The target is an Hpt domain-containing protein from Flavobacterium.

Target sequence: MEEPNFTYLNSLTAGDKAFEEKILKIIITEFPEEKNLYLNNIILNKLDQAANNVHKIKHKISLLGLEQSYGLASQHELNLINDNSILHEDFTEILNTINRFLKEL

Starting nanobody sequence: EVQLVESGGGLVEAGGSLRLSCVASGLTFSNYVLAWFRQVPGQEREFVSHIDRREGGTYYADSVKGRFTISRDNAKNAMYLQMNELKPDDTAVYYCAAVLLRPPSYSPGSPNNFWGQGTQVTVSS

Structure prediction before any mutation:
């Protein structure tokens, strides 16, 4: 089971803890609104806008070391562009996992 | 004919509780992702809560998290929203929504989301 972690973020920042904390603070600040916009757009059937939301969220997925989830998010984004929301529930499971992780920091 | 009918709205003092219900006919809720939205006149509909078909898939807007609880009862073809610690800012028309996730073969233009008529919730200070 894939879990959020800081391995990629540590590598990206070359161990600079101040830089790591800055990036993490951006994730904590932006993720809740990006999640809410995504959920809103899916229910309103604005799938092109939902794809844009997925696009932004998947970069945070990558920063949190979730390589398999990034692949799923990328496929979900492509599906949404093609009017296909079949991966929605798989994607919201990723969102829930991230939300729990960020809440416990 | 598909109908989603909300009930349970009303006037309540701040700090109080209400339980909204949404009952469907003409569709089977177990096949749908379900949601509550709310709308204040002159504003766009605002996401409140969403429940997936999969077990444990509940989600909330930050403004209601910890105070509202969404649930579904597929046997009764119903969805519920328990609203606790109500605030004047919660005053709105609350809408039930059911969304069918689109597979690749789904016909363009076919309805994949359905809405109820809304139920008024008014929270006095």
């Amino acid at each position: 089971m894939e879990e959020p972690n800081f391995t990629y973020l540590n590598s990206l920042t070359a161990g600079d803890k101040a830089f790591e904390e800055k990036i993490l603070k951006i994730i904590i600040t932006e993720f809740p609104e990006e999640k809410n916009l995504y959920l809103n757009n899916i229910i309103l059937n604005k799938l092109d806008q939902a794809a844009n939301n997925v696009h932004k969220i998947k970069h945070k997925i990558s920063l949190l070391g979730l390589e398999q989830s990034y692949g799923l998010a990328s496929q979900h984004e492509l599906n949404l562009i093609n009017d296909n929301s079949i991966l929605h529930e798989d994607f919201t499971e990723i969102l829930n996992t991230i939300n729990r992780f960020l809440k416990e920091l | 004919e598909v109908q989603l009918v909300e009930s349970g709205g009303g006037l309540v003092e701040a700090g109080g509780s209400l339980r909204l219900s949404c009952v469907a006919s003409g569709l089977t809720f177990s096949n749908y992702v379900l949601a509550w939205f709310r709308q204040v006149p002159g504003q766009e509909r605002e996401f409140v809560s969403h429940i997936d078909r999969r077990e444990g898939g509940t989600y909330y807007a930050d403004s209601v998290k910890g105070r509202f609880t969404i649930s579904r009862d597929n046997a009764k073809n119903a969805m519920y929203l328990q609203m606790n610690e109500l605030k004047p800012d919660d005053t709105a028309v609350y809408y039930c929504a059911a969304v069918l996730l689109r597979p690749p073969s789904y016909s363009p233009g076919s309805p994949n989301n359905f809405w109820g008529q809304g139920t008024q919730v008014t929270v006095s200070s």

Every structure and binding outcome here is a computed prediction, not a measurement.

The R53→K, P104→A, N112→S form of the binder is predicted to grip the target less tightly than the starting design, which remains our reference. In the reference, R53 in CDR2 forms a salt bridge and a backbone hydrogen bond with target E89. In CDR3, P104 rests on target N84 and N112 hydrogen-bonds to target N45. Lysine keeps the charge but lacks arginine's broad hydrogen-bonding tip, and serine may be too short to reach. The mutant has no reliable modelled placement, however, and no single replacement can be blamed.

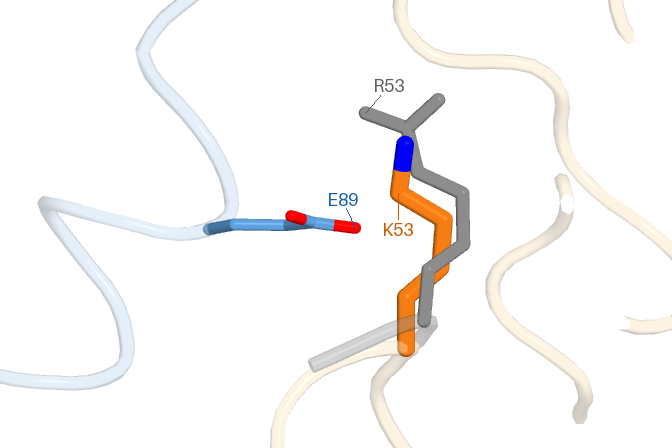
R53→K beside target E89, with the old side chain in gray, the new one in orange and the target in blue. Here and below, any dashes link polar atoms that lie close in one sampled model; the text follows the consensus of the predictions, so the two can differ.

Swapped into the reference, P103→Q and P104→T leave predicted binding about the same. Q103 lies against target I86, where the proline only grazed target N84, while T104 loosens the contact with N84 and brushes target D83. These CDR3 prolines seem dispensable, but the reference is kept.

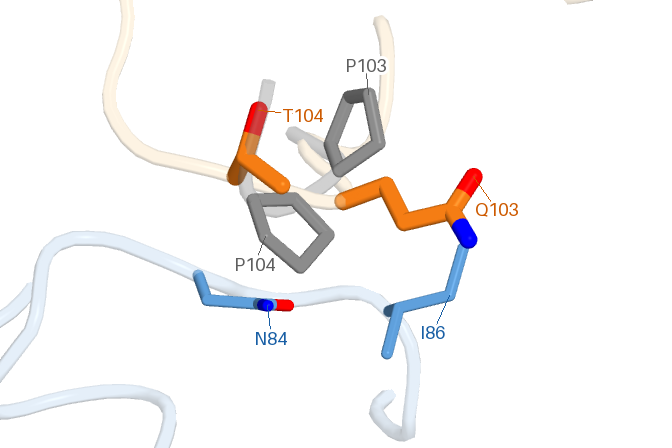
P103→Q and P104→T near target N84 and I86.

Where Y59→F is made, the binder's predicted affinity climbs, and this mutant becomes the reference. Removing the hydroxyl costs this CDR2 residue its hydrogen bonds to target T92, but the ring still sits against target L39, T92 and N96. Nearby, binder V33 now meets target E89, and binder R54 and G56 gain backbone hydrogen bonds with target E89 and N96, respectively. A hydroxyl must shed water to enter an interface, and its bonds here may not repay that cost.

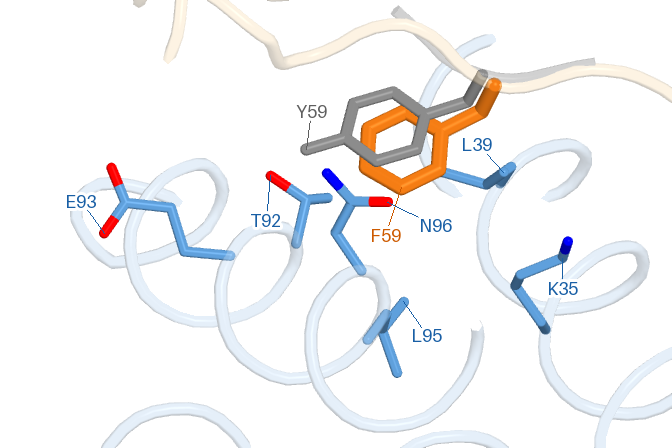
Y59→F among target L39, T92, L95 and N96.

If V33→I, R54→V and G56→E were made, binding would be expected to suffer badly. R54 forms salt bridges with target E89, D90 and E93, while V33 touches E89 and G56 bonds to target N96. The mutant yields no trustworthy complex, but removing a positive charge and adding a negative one beside this acidic patch is a plausible cause.

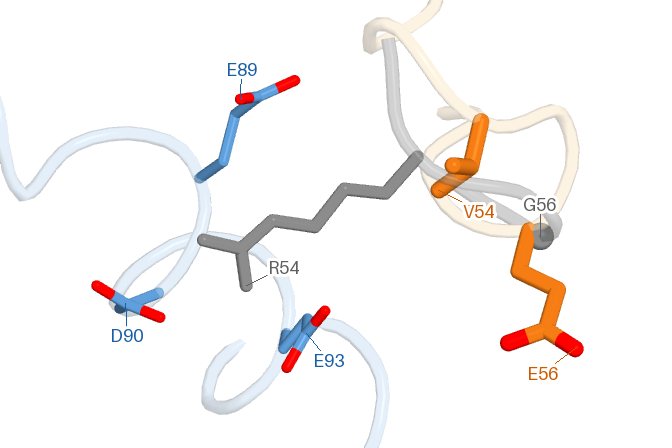
R54→V and G56→E, laid onto the reference pose near target E89, D90 and E93.

Let's talk about R54→G with F59→Y. The pair greatly hurts predicted binding, leaving no dependable bound arrangement. Glycine has no side chain to reach the target acids that R54 engages, and it makes the loop more flexible. Tyrosine undoes the earlier gain beside target L39 and T92, so both replacements may contribute.

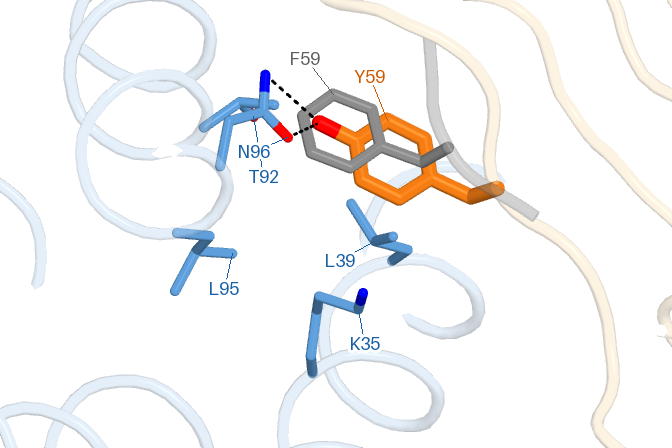
F59→Y beside target L39, T92 and N96.

The N113→L mutant is expected to show much weaker binding than the reference. N113, in CDR3, hydrogen-bonds to the backbone of target I43, which a leucine side chain cannot do. That bond may matter in this version of the binder, though the mutant's placement is too uncertain to show what leucine does instead.

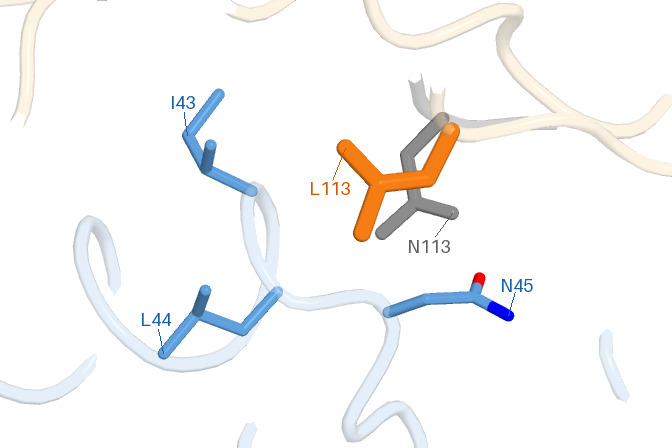
N113→L next to target I43, L44 and N45.

The V99→L, P104→A form grips the target more tightly in the prediction, and both replacements enter the reference. V99 in CDR3 touched only target I43, whereas the longer leucine also reaches target I42. Binder H50 gains contact with I43 too, and binder F47 with target N36. Position 104 merely skims target N84 before and after, so fuller coverage of the hydrophobic isoleucines is the likelier explanation, although V99→L is not tested alone.

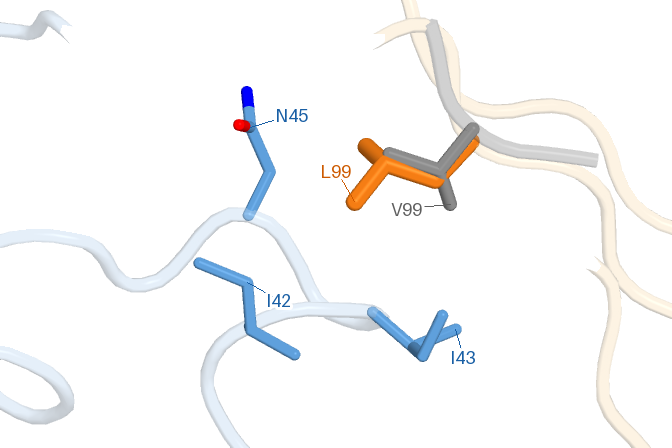
V99→L beside target I42, I43 and N45.

Introduced into the reference, F59→L and N112→Y severely impair modelled binding. L59 keeps the ring's partners and adds target L95, while Y112 still hydrogen-bonds to target N45 and also leans on it. Elsewhere, binder T58 and D62 gain polar links to target N96 and K35, but binder F47 leaves target N36 and N40, and binder D52 loses its bond to target H88. These mixed changes do not explain so large a drop: new contacts need not mean a better fit.

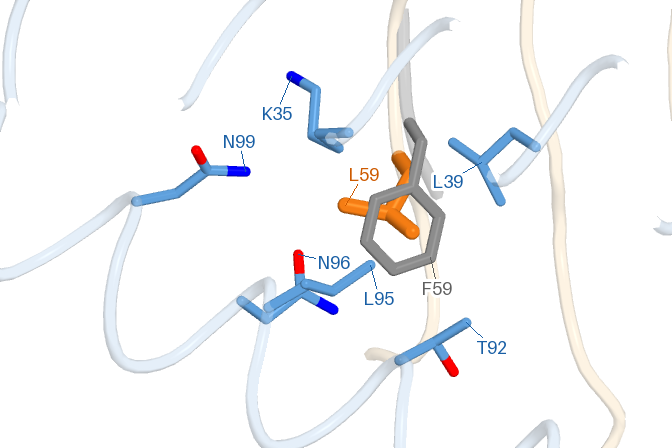
F59→L among target L39, T92, L95 and N96.

With R102→Y, computed affinity falls steeply, and no convincing complex emerges. R102 in CDR3 lies against target D83 and forms a salt bridge with it, while pairing backbone to backbone with target S85. Tyrosine offers bulk without positive charge. Since it is the only replacement, we can infer that arginine helps anchor CDR3 to this target loop.

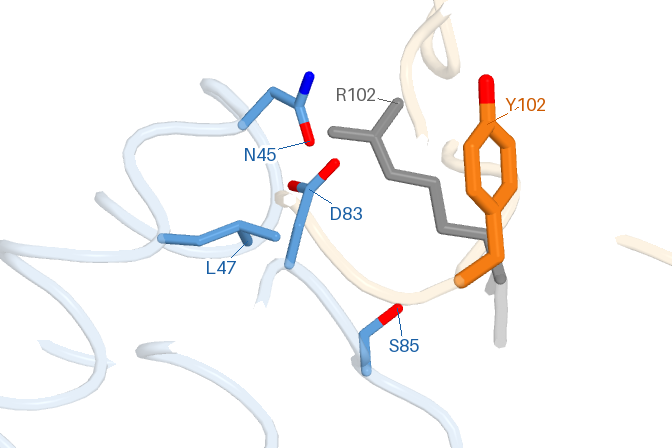
R102→Y, laid onto the reference pose near target L47, D83 and S85.

If A35→K, G56→D and R102→N were made, binding would be heavily compromised, according to the prediction. Lysine puts a long, charged chain where little A35 meets hydrophobic target I43. Aspartate adds negative charge where G56 bonds to target N96, near the acidic patch, and asparagine cannot form the salt bridge to target D83. Any of these could be responsible, and there is no reliable structure to distinguish them.

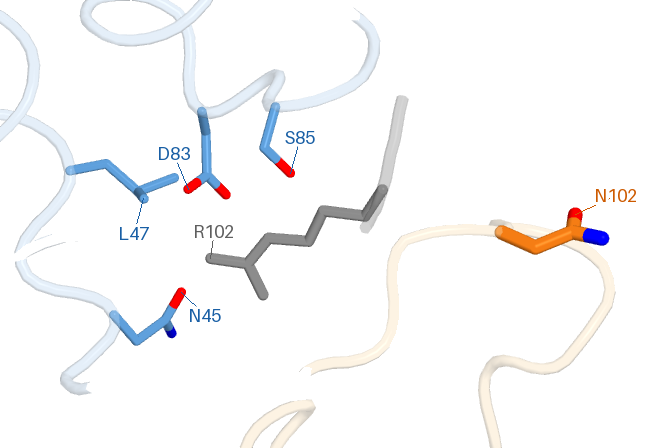
R102→N, laid onto the reference pose near target L47, D83 and S85.

Consider R54→K with P103→K. Together they hurt predicted binding. K54 retains the salt bridges to target D90 and E93 but loses arginine's salt bridge and backbone hydrogen bond to target E89. K103 picks up target I86, while binder F47 and H50 lose touch with target N36 and I43. Charge alone may not reproduce arginine's fit, though the two replacements cannot be separated.

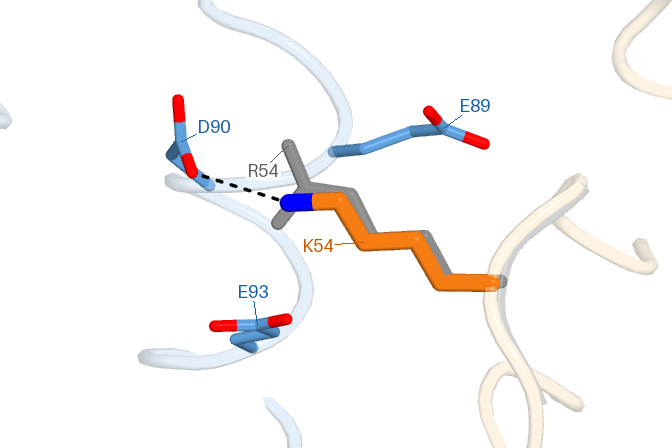
R54→K facing target E89, D90 and E93.

The D52→I, P103→G, N113→L mutant is expected to bind more strongly than the reference, and takes its place. D52 hydrogen-bonded to target H88 and T92 but held a negative charge close to target E89. Isoleucine gives up those bonds and stays against E89 without the repulsion. G103 only brushes target N84 and I86, and L113 exchanges the bond to target I43 for nonpolar contact with target L44. Binder F47 and R102 also gain contact with target I43 and L47, while the losses include the salt bridge from binder R54 to E89.

Notice that N113→L alone was very damaging in an earlier reference. Either its effect depends on the surrounding sequence or its companions outweigh it. Relief of repulsion at position 52 is an attractive explanation, but the credit belongs to the set.

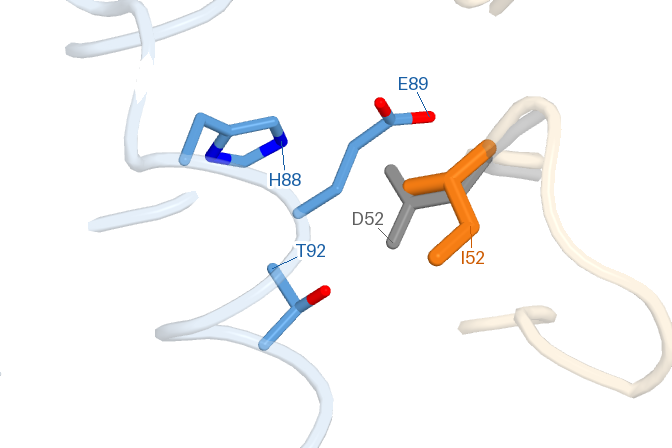
D52→I beside target H88, E89 and T92.

The R54→S, G57→S form is predicted to hold the target less tightly. S54 makes no lasting contact, giving up the salt bridges to target D90 and E93. S57 adds a hydrogen bond to E93 where glycine made none, but a neutral hydroxyl is probably a poor substitute for a positive charge facing these acids.

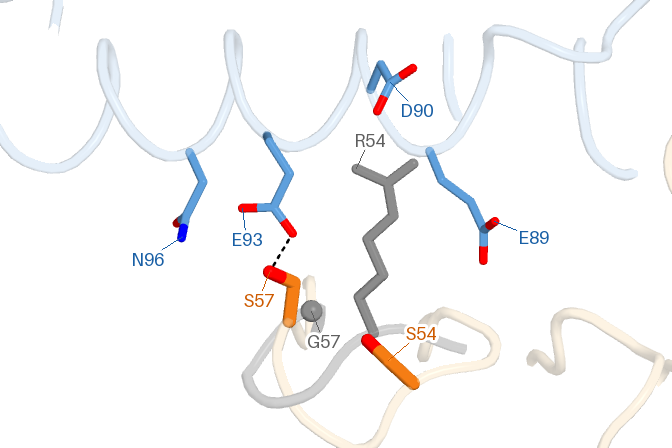
R54→S and G57→S near target E89, D90, E93 and N96.

Swapped into the reference, L100→R and G109→D do not appreciably alter computed binding, and neither is kept. These CDR3 positions have no stable target contact before or after, which probably explains why they accept charges. Binder R102 loses its contact with target L47 at no evident cost.

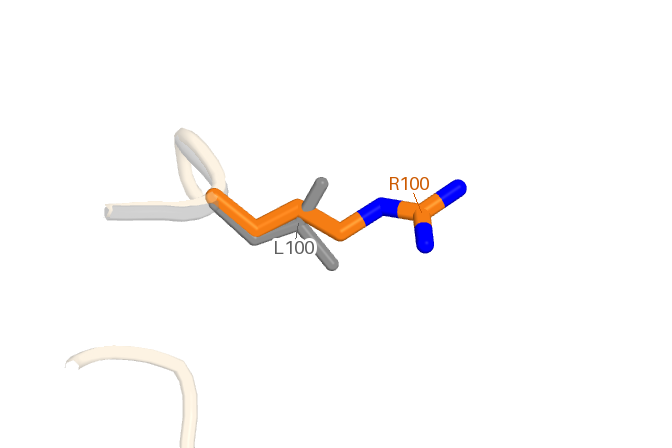
L100→R, with no target residue close enough to draw.

Where S110→K is made, predicted affinity is essentially preserved, and the reference stands. Neither serine nor lysine engages the target from this CDR3 position, so the added charge presumably stays in water.

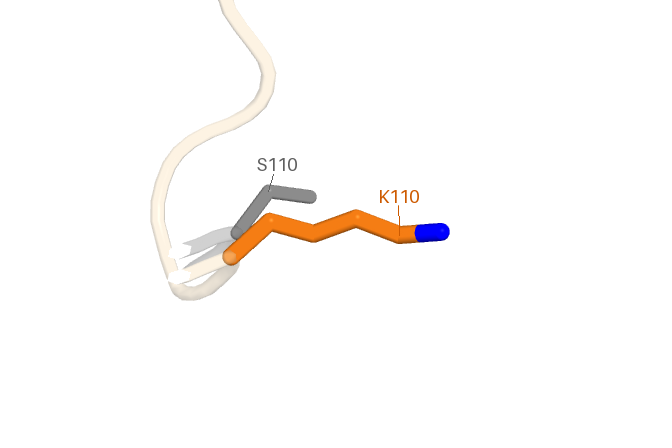
S110→K, with no target residue within drawing range.

If G57→S, L100→R and S107→N were made, binding would be expected to weaken greatly. S57 again hydrogen-bonds to target E93, and positions 100 and 107 remain off the interface. However, binder R54 no longer rests against target E89, nor binder R102 against target D83. Both arginines may be less well seated, though it is unclear which replacement causes this.

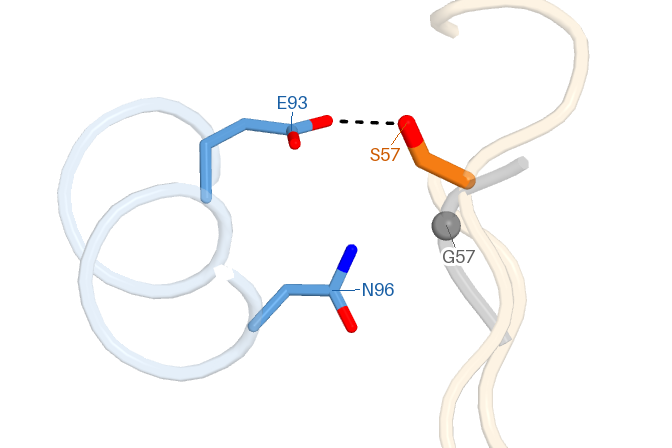
G57→S beside target E93 and N96.

Now take G109→D by itself. It makes little difference to predicted binding and is not carried forward. Neither glycine nor aspartate holds a target contact here. Binder L99 loses its packing with target I43, and binder R102 with target L47 and D83, a reminder that a lost contact does not always change the outcome.

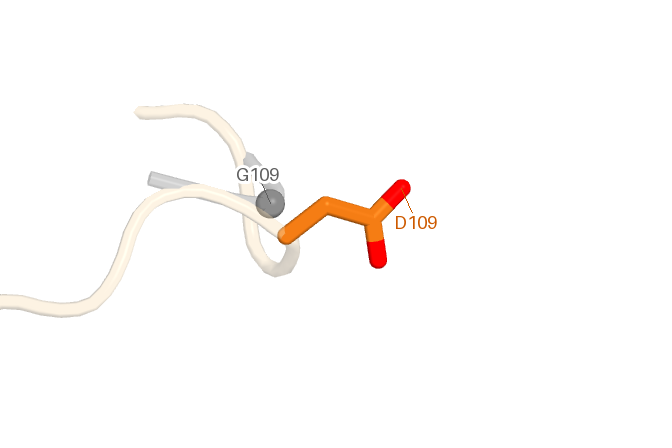
G109→D, with no target residue near enough to show.

The G57→S, S110→K mutant is expected to show weaker binding than the reference. S57 gains its bond to target E93, and position 110 still has no partner. Because S110→K alone was neutral, suspicion falls on G57→S, which may also have contributed to the drop seen with R54→S. The contacts do not explain the penalty; perhaps CDR2 needs a backbone shape that glycine adopts more easily.

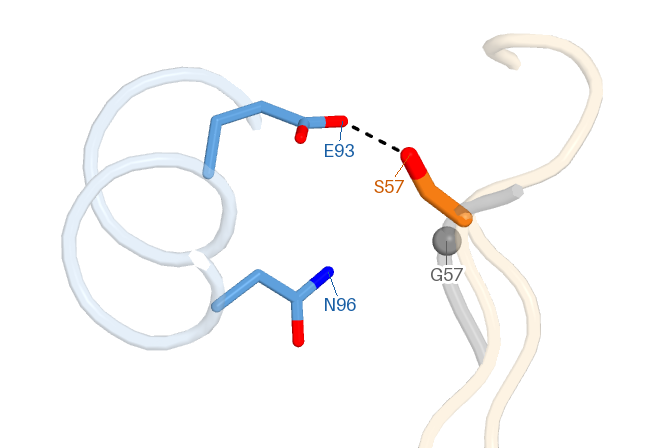
G57→S shown with target E93 and N96.

The R54→S, G57→S, Y106→D form grips the target far less tightly in the prediction. S54 just grazes target E89 and loses the salt bridges to target D90 and E93, S57 bonds to E93, and binder R102 leaves target L47. The drop exceeds that of the two serines alone, which implicates Y106→D. Position 106 has no persistent target contact in either form, so the tyrosine may instead support the shape of CDR3.

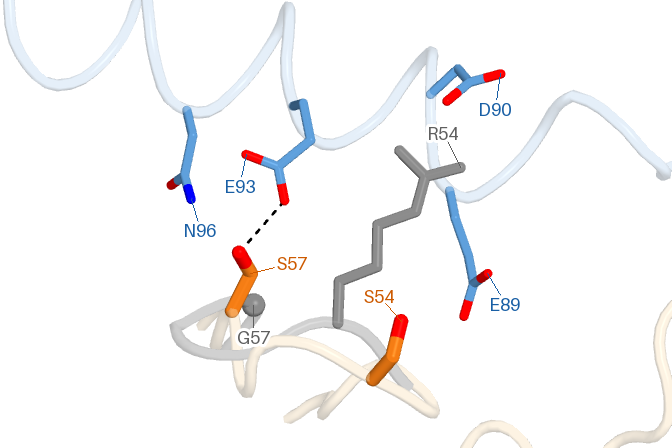
R54→S and G57→S facing target E89, D90, E93 and N96.

The best design overall is the reference carrying D52→I, Y59→F, V99→L, P103→G, P104→A and N113→L. It is predicted to bind far better than the starting nanobody, with moderate confidence in the modelled interface.

Final sequence: EVQLVESGGGLVEAGGSLRLSCVASGLTFSNYVLAWFRQVPGQEREFVSHIIRREGGTFYADSVKGRFTISRDNAKNAMYLQMNELKPDDTAVYYCAALLLRGASYSPGSPNLFWGQGTQVTVSS

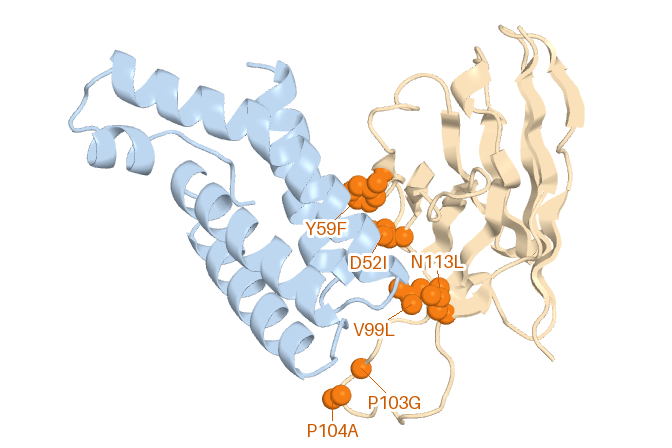
The whole final complex, with the target pale blue, the binder pale orange and the side chains that differ from the start as orange spheres.

The predictions favor a binder that meets this target's acids with arginine: R53 at target E89, R54 at target D90 and E93, and R102 at target D83, supported by backbone pairing with target S85 and I86. Beside E89, the best design has uncharged isoleucine at binder position 52.

Over the target's hydrophobic L39, I43 and L44, they favor nonpolar side chains. Phenylalanine is preferred to tyrosine at binder position 59, and small A35 joins F37, F47, L99 and W115 in covering this surface, with binder N112 hydrogen-bonding to target N45 at its edge. Leucine at binder position 113 is supported only together with I52 and G103.

The predictions argue against replacing the three arginines, adding acids to CDR2, or giving up binder G57 or Y106, although much of that evidence comes from combined replacements. The charges tried at binder positions 100, 109 and 110 find no partner on the target and bring no predicted gain.